The target is an M48 family metallopeptidase from Gammaproteobacteria: MLKHHIKPSELARLDVGKTLRHIYKFWLTQFIQNRQAFWQEKVGKSANSITPYTMKTRWGSCSTQAKTIRLSVWLAQFPPDCADYVLVHELCHLIEPNHSARFWAQVARVMPDYQLWHQQLKFGEL

The starting nanobody, numbered sequentially along its chain, is: QVQLVESGGGLVQAGGSLRLSCAASGRTDGITIMGWFRQAPGKEREIVGAIVGFINYTYYADSVRGRVTISRDYAQNTVYLQMNSLKPEDTAVYYCAARRFRPGREGVGEDDFDYWGQGTQVTVSS

The predicted pose of the binder on its target:
């Protein structure tokens, strides 16, 4: 465990990339704490856990058997509505596991404007 | 394609202040980090600072920390660099830079930015 105090000179030597990664994870942790209950109620399903994760190929994932959700820390770089959309998307997999018409109907029921945020995430390279 | 246009450069006396602007246009969706760099005569281009997306985290190089502020106007797609307590060693061409999101690309070095402005000259006289 690191000591509680880091000298200013040591902070100046920290890699900016590592610093940004910690900030993204912190932001997403707060996002989950603030938004999880609201969206679970709107979707009508609850996950056993929702955790931030460093994913390079997806914005989120859902294990329907374990009822666990992971959200990409990279969502911190985008409008918060994008993180809301991905959370709704993954929760909806607890209702419809596949990206069927019924799945998208569930996403649209909960978040009618989801395509705005989906489109912004398409311009990110994952 | 993203175009970046800097403005606000000029001649200022030591101890003075100057505000630079960078207007972004074109396909700006997915631009998540913007930054300011500078190049003094005979020196390599170096970072001044950067601002990260909607979380508004700002990074500043040690040489300017406490004397500069980066801010963003999302409605006008504009980033600002407020410089105070200017010194002759701040004389340089100042460049605006922007980065499209890519996972794993977390640094704020010159090679981490995709789009660059033409630069604006700042000259600080004694």
């Amino acid at each position: 465990m690191l000591k509680h105090h880091i000298k200013p000179s040591e902070l100046a030597r920290l890699d900016v990339g590592k610093t940004l990664r910690h900030i993204y994870k912190f932001w997403l942790t707060q996002f989950i704490q603030n938004r999880q209950a609201f969206w679970q109620e709107k979707v009508g399903k609850s996950a056993n856990s929702i955790t931030p994760y460093t994913m390079k190929t997806r914005w989120g994932s859902c294990s329907t058997q374990a009822k666990t959700i992971r959200l990409s820390v990279w969502l911190a770089q985008f409008p918060p509505d994008c993180a809301d959309y991905v959370l709704v998307h993954e929760l909806c997999h607890l209702i419809e596991p596949n990206h069927s018409a019924r799945f998208w109907a569930q996403v649209a029921r909960v978040m009618p404007d989801y395509q705005l945020w989906h489109q912004q995430l398409k311009f990110g390279e994952l | 394609q993203v175009q970046l246009v800097e403005s606000g450069g000029g001649l200022v006396q030591a101890g003075g202040s100057l505000r630079l602007s960078c207007a972004a246009s074109g396909r700006t969706d997915g631009i998540t980090i913007m930054g300011w760099f500078r190049q003094a005569p005979g020196k390599e281009r170096e970072i001044v600072g950067a601002i990260v997306g909607f979380i508004n985290y700002t990074y500043y190089a040690d040489s300017v920390r406490g004397r500069v502020t980066i801010s963003r106007d999302y409605a006008q797609n504009t980033v600002y660099l407020q410089m105070n307590s200017l010194k002759p060693e701040d004389t340089a061409v100042y460049y605006c830079a922007a980065r499209r999101f890519r996972p794993g690309r977390e640094g704020v070095g010159e090679d981490d930015f995709d789009y660059w402005g033409q630069g604006t000259q700042v000259t600080v006289s004694s």

Every structure and binding outcome here is a computational prediction, not a measurement.

Would Phe54Tyr/Tyr57Arg/Glu106Asp be expected to bind less well than the starting design? In CDR2, Phe54 rests on target Phe78 and Pro79, and Tyr57 on target Leu20 and Ile23. In CDR3, Glu106 touches target Trp74 and forms a salt bridge with target Arg21.

No, comparable binding is predicted, and the start remains the incumbent. The pose shifts: Tyr54 and Asp106 keep the old partners, Asp106 adds a backbone hydrogen bond to target Leu20, and Arg57 leaves that leucine. Gains and losses may cancel.

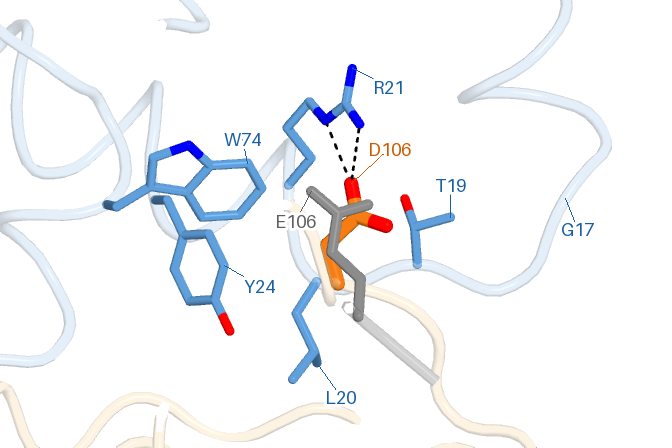
Glu106Asp is shown with the old side chain gray, the new one orange, and target residues including Leu20, Arg21 and Trp74 blue. Here and below, any dashes link polar atoms that lie close in one sampled model; the text follows the consensus of the predictions, so the two can differ.

Is Asp29Phe/Val52Phe/Glu106Ile/Glu110Ala deleterious to predicted binding? Asp29 in CDR1 touches target Phe123, Val52 in CDR2 grazes target Leu20, Glu106 pairs with target Arg21, and Glu110 in CDR3 has no lasting contact.

No, it is predicted to be advantageous and becomes the incumbent. Phe29 adds target Gln119, while Phe52 and Ile106 both cover target Val16 and Leu20. Burying this hydrophobic helical surface may repay the lost salt bridge, though no single change can be credited.

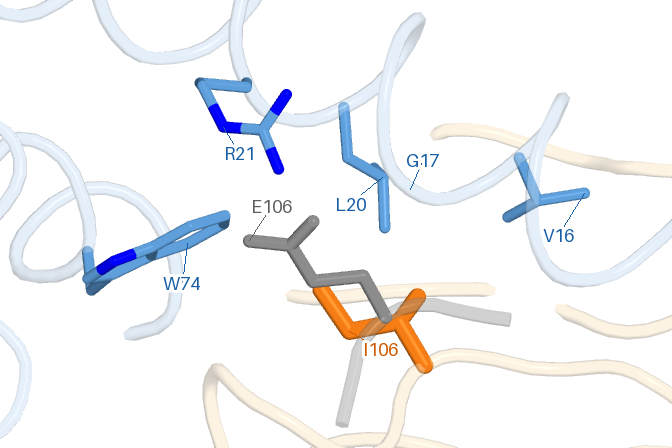
Glu106Ile is shown with target Val16, Gly17, Leu20, Arg21 and Trp74.

Should Thr32Val/Phe52Ile/Asp112Glu be considered a downgrade? Thr32 in CDR1 hydrogen-bonds to target Gln77, Phe52 covers target Val16 and Leu20, and Asp112 in CDR3 pairs with target Arg13.

Yes, a large predicted downgrade. Val32 keeps its packing without the hydrogen bond, Ile52 misses target Val16, and Glu112 loses the salt bridge. Poorer coverage of the helix may contribute, but the effects cannot be separated.

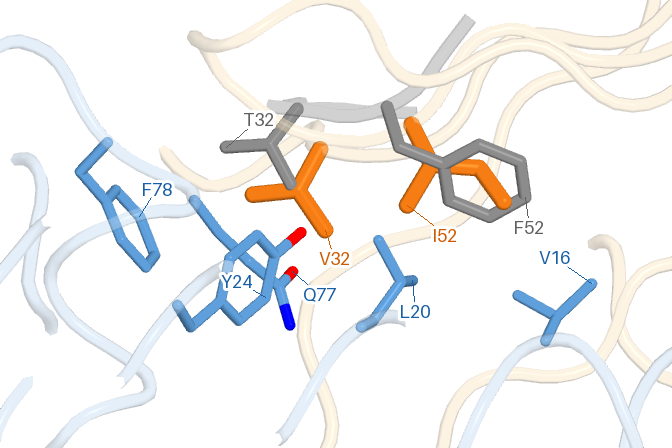
Phe52Ile/Thr32Val is shown with target Val16, Leu20, Gln77 and Phe78.

If the binder carried Arg27Gly/Phe29Met/Phe52Leu/Tyr59Asp, would its predicted binding get stronger? In CDR1, Arg27 and Phe29 lean on target Phe123; in CDR2, Phe52 and Tyr59 lean on target Val16.

No, it is predicted to weaken greatly. Met29 keeps its partners and adds target Gln120, but Gly27 and Asp59 disengage, and Leu52 only skims the surface. Removing aromatic cover from target Val16 is a plausible cause.

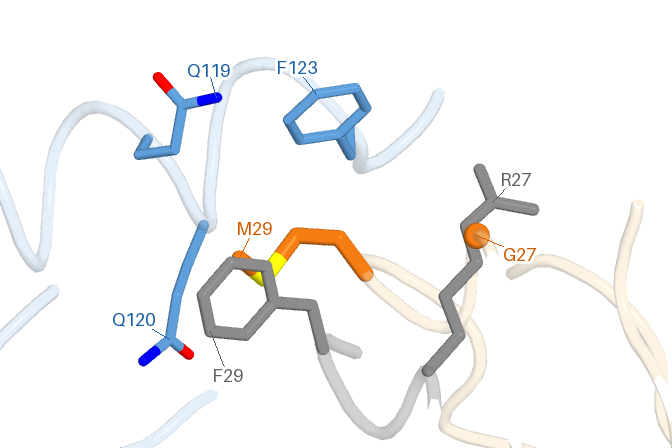
Phe29Met/Arg27Gly is shown with target Gln119, Gln120 and Phe123.

Where does Gly30Asp/Phe52Met/Tyr57Phe land relative to the incumbent? Gly30 in CDR1 brushes target Phe78 and Phe123, Phe52 covers target Val16 and Leu20, and Tyr57 lies along target Thr19, Leu20 and Ile23.

Far below it in the predictions. Met52 and Phe57 retain those partners, and Asp30 meets target Phe123, so the packing contacts do not explain the drop. Placing a charge against an aromatic ring, or losing glycine's flexibility, may be costly.

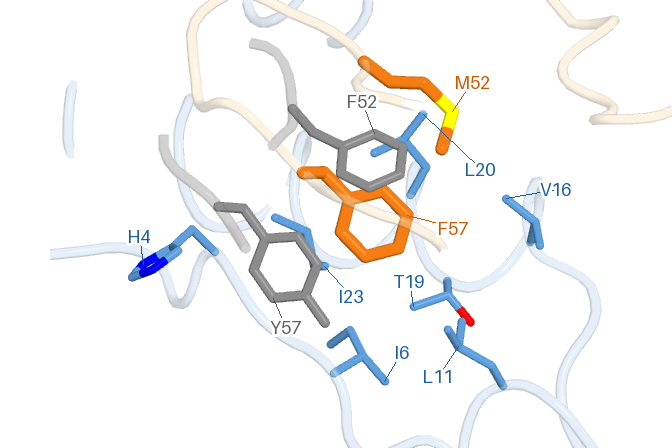
Tyr57Phe/Phe52Met is shown with target Ile6, Val16, Thr19, Leu20 and Ile23.

Would Phe29Asp/Phe52Val/Ile106Asp/Ala110Glu be predicted to bind less well than the incumbent? Phe29 touches target Gln119 and Phe123, Phe52 and Ile106 share target Val16 and Leu20, and Ala110 has no stable partner.

No, comparable binding is expected, and the incumbent stays. Asp106 forms a salt bridge with target Arg21 and a hydrogen bond to target Trp74, while Val52 meets target Leu20 and Tyr24. This candidate differs from the start only by Glu106Asp, suggesting that well-placed polar bonds can rival the added hydrophobic packing.

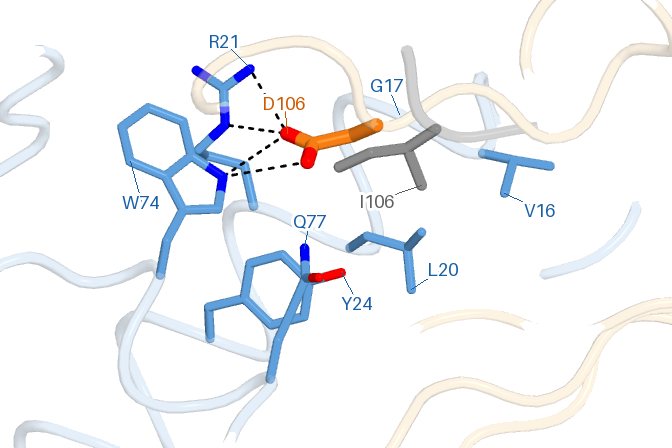
Ile106Asp is shown with target Gly17, Arg21 and Trp74.

Is Arg27Tyr/Thr32Ser/Phe101His deleterious? Arg27 touches target Phe123, Thr32 meets target Gln77 and Phe78, and Phe101 in CDR3 sits against target Trp74 and Gln77.

Yes, it is predicted to be strongly deleterious. Tyr27 loses contact and Ser32 leaves target Phe78, although His101 gains target Trp59, Phe78 and a hydrogen bond to Gln77. Polar side chains may suit this aromatic patch poorly even when they reach it.

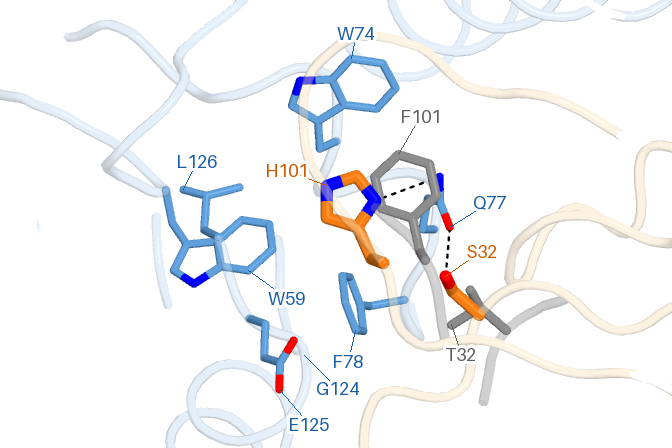
Phe101His/Thr32Ser is shown with target Trp59, Trp74, Gln77 and Phe78.

Should Phe101Thr/Arg102Tyr/Ile106Glu/Gly109Ala, all in CDR3, count as a downgrade? Phe101 contacts target Trp74 and Gln77, Ile106 spans target Val16, Gly17, Leu20 and Trp74, and Arg102 and Gly109 lack steady partners.

Yes, a downgrade is predicted. Tyr102 reaches target Phe123 and Glu106 pairs with target Arg21, but Thr101 leaves target Trp74 and Glu106 misses target Val16 and Leu20. The gains probably fail to offset the lost hydrophobic burial.

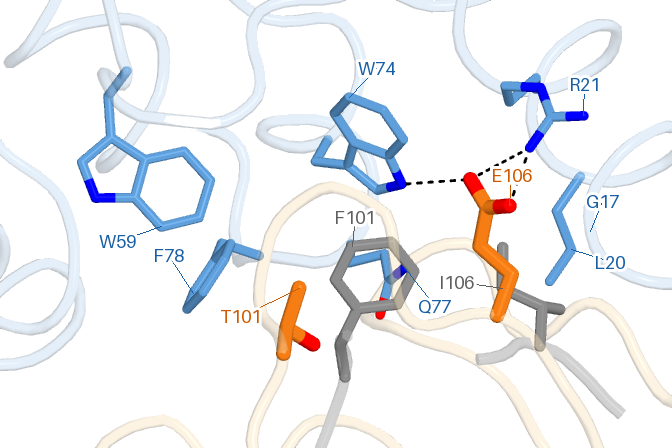
Ile106Glu/Phe101Thr is shown with target Arg21, Trp74, Gln77 and Phe78.

If the binder carried Gly109Ser, at a CDR3 position with no lasting target contact, would its modelled binding strengthen?

No, predicted binding stays about the same, and the change is not kept. Ser109 also finds no partner. The salt bridge from binder Asp112 to target Arg13 disappears, which suggests it is dispensable.

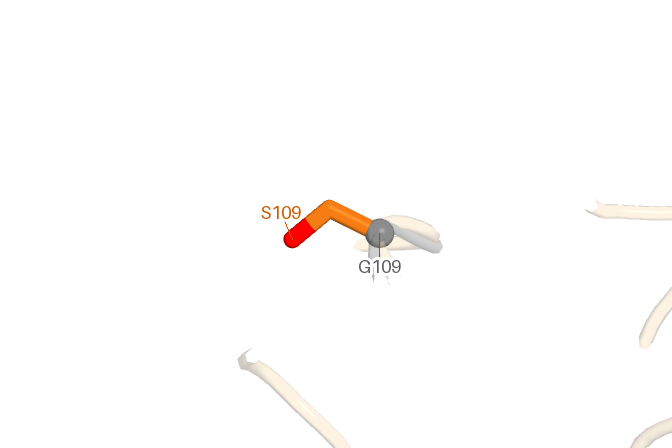
Gly109Ser is shown with the old binder laid onto the new pose and no target residue near enough to draw.

Where does Phe54Arg land relative to the incumbent? Phe54 lies across target Phe78, Pro79 and Pro80, with a backbone hydrogen bond to target Gln77.

Far below it in predicted binding. Arg54 loses that bond and target Pro80, and the binder's framework Tyr74 parts from target Pro79. This lone change suggests that the nonpolar surface prefers a flat ring to a flexible, charged chain.

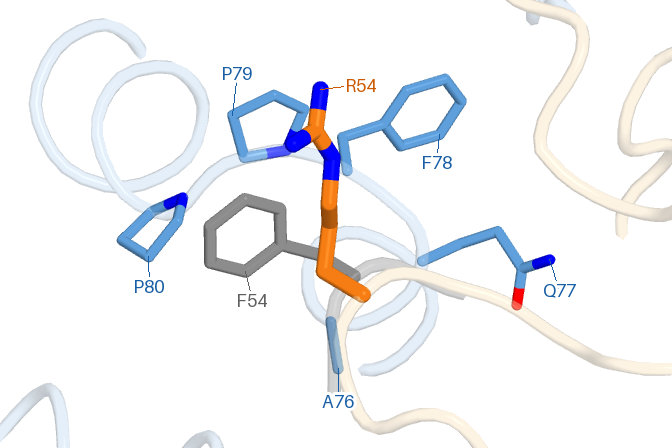
Phe54Arg is shown with target Gln77, Phe78, Pro79 and Pro80.

Would Ile33Thr/Phe54Tyr/Pro103Tyr be expected to bind less well than the incumbent? Ile33 in CDR1 grazes target Gln77, Phe54 covers target Phe78 through Pro80, and Pro103 in CDR3 touches target Lys56 and Trp74.

Yes, weaker binding is expected. Thr33 and Tyr54 preserve the old contacts, and Tyr103 adds target Thr54, Met55 and Leu126, so the contacts leave the decline unexplained. Losing proline's restraint on the loop is one possibility.

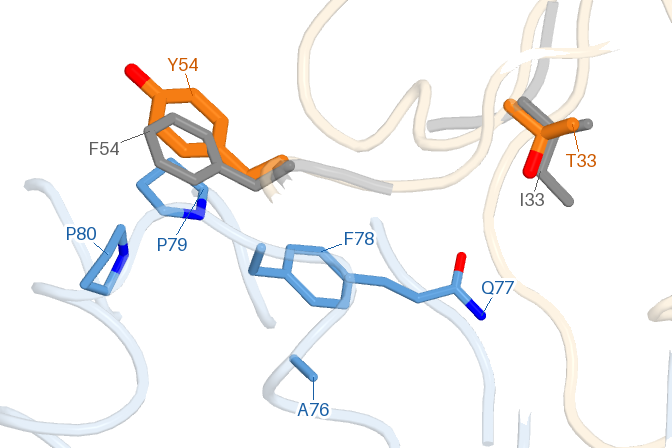
Phe54Tyr/Ile33Thr is shown with target Gln77, Phe78, Pro79 and Pro80.

Is Thr32Val/Ile55Leu/Asn56Gly deleterious? Thr32 hydrogen-bonds to target Gln77; in CDR2, Ile55 nestles against target Tyr24 and Trp27, while Asn56 makes no stable contact.

No, it is predicted to be advantageous, and this candidate becomes the incumbent. Val32 and Leu55 keep the same packing partners, Gly56 has none, and the hydrogen bond goes. No new contact explains the gain; leucine may fit better, or glycine may relax the loop. Thr32Val also features in an earlier large decline, so its companions seem to matter.

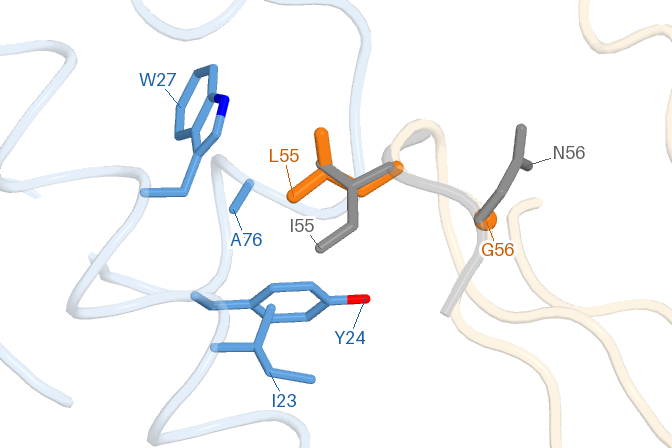
Ile55Leu/Asn56Gly is shown with target Ile23, Tyr24, Trp27 and Ala76.

Should Leu55Asp, which replaces a side chain resting on target Tyr24 and Trp27, be considered a downgrade?

Yes, a large one by prediction. Asp55 leaves target Tyr24 and scarcely reaches Trp27. A short carboxylate is costly to strip of water and probably cannot replace leucine against these rings.

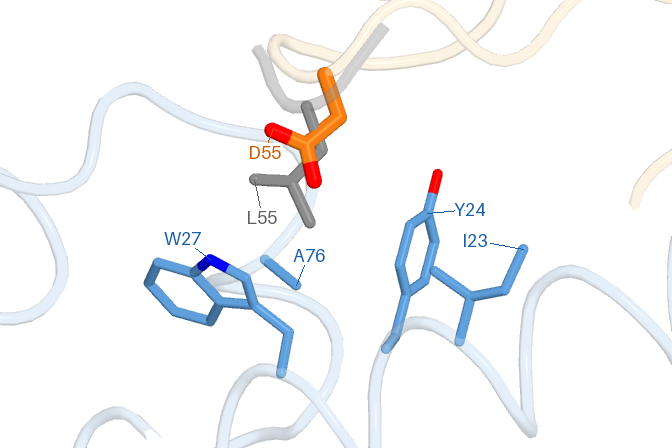
Leu55Asp is shown with target Ile23, Tyr24, Trp27 and Ala76.

If the binder carried Ile33Ala, shortening a side chain that only brushes target Gln77, would its predicted binding get stronger?

Yes, it is predicted to strengthen, and the change is carried forward. Ala33 has no steady contact, but nearby Phe29 gains target Phe78 and Gln120. Less bulk may let CDR1 settle closer to the target.

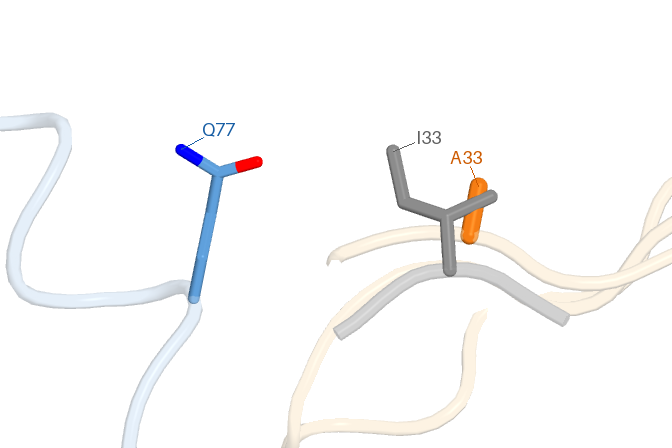
Ile33Ala is shown with target Gln77.

Where does Val32Leu/Phe101Tyr/Gly107Ala land relative to the incumbent? Val32 touches target Gln77 and Phe78; Phe101 touches both, plus target Trp59, Trp74 and Phe123; and Gly107 in CDR3 skims target Arg13.

Below it in the predictions, so the incumbent stands. Leu32 and Tyr101 both lose target Phe78, Tyr101 also loses target Phe123, and Ala107 has no stable partner. The larger side chains may fit this aromatic cluster less snugly.

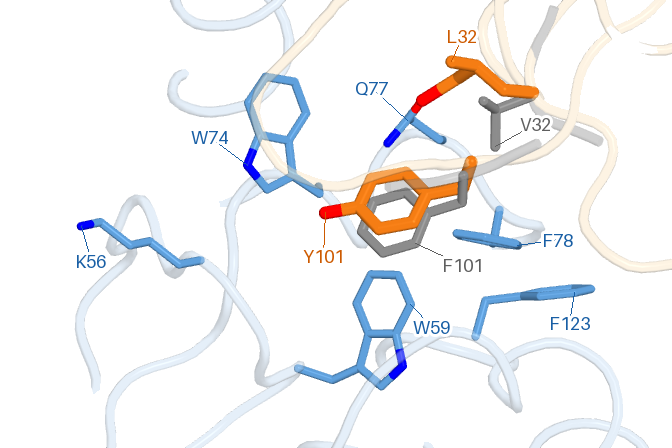
Phe101Tyr/Val32Leu is shown with target Trp59, Trp74, Gln77, Phe78 and Phe123.

The best design overall carries Asp29Phe/Thr32Val/Ile33Ala/Val52Phe/Ile55Leu/Asn56Gly/Glu106Ile/Glu110Ala. It has a confidently modelled interface and is predicted to bind far better than the start: QVQLVESGGGLVQAGGSLRLSCAASGRTFGIVAMGWFRQAPGKEREIVGAIFGFLGYTYYADSVRGRVTISRDYAQNTVYLQMNSLKPEDTAVYYCAARRFRPGRIGVGADDFDYWGQGTQVTVSS

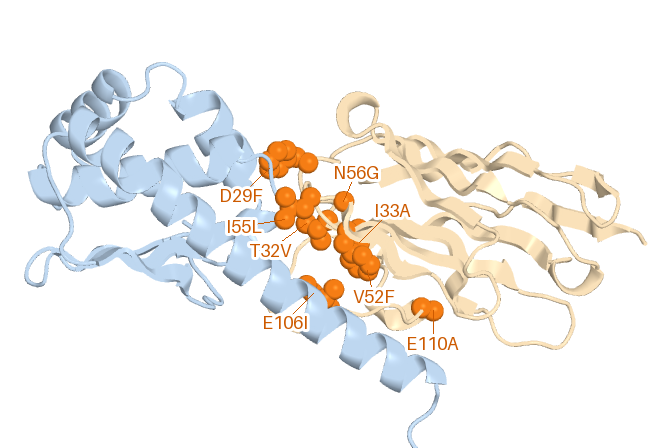
The final complex is shown with the target pale blue, the binder pale orange, and side chains that differ from the start as orange spheres.

The predictions favor a largely hydrophobic binder surface. Single changes give the clearest evidence: phenylalanine at binder position 54 over target Phe78 through Pro80, a nonpolar residue such as leucine at 55 against target Tyr24 and Trp27, and a small alanine at 33.

Grouped changes support, less certainly, Phe52 on target Val16 and Leu20, Phe29 on target Phe123, a compact Val32 beside target Phe78, and Phe101 among the target's aromatic rings. Binder Tyr57 and Tyr59 complete the cover of the target helix from Val16 to Ile23. Position 106 appears to accept either isoleucine for packing or aspartate for pairing with target Arg21.

The predictions disfavor arginine at binder position 54 and aspartate at 55 and, more tentatively, isoleucine, leucine or methionine at 52 and more polar replacements for Phe101. They favor nonpolar side chains that fit closely over simply adding contacts.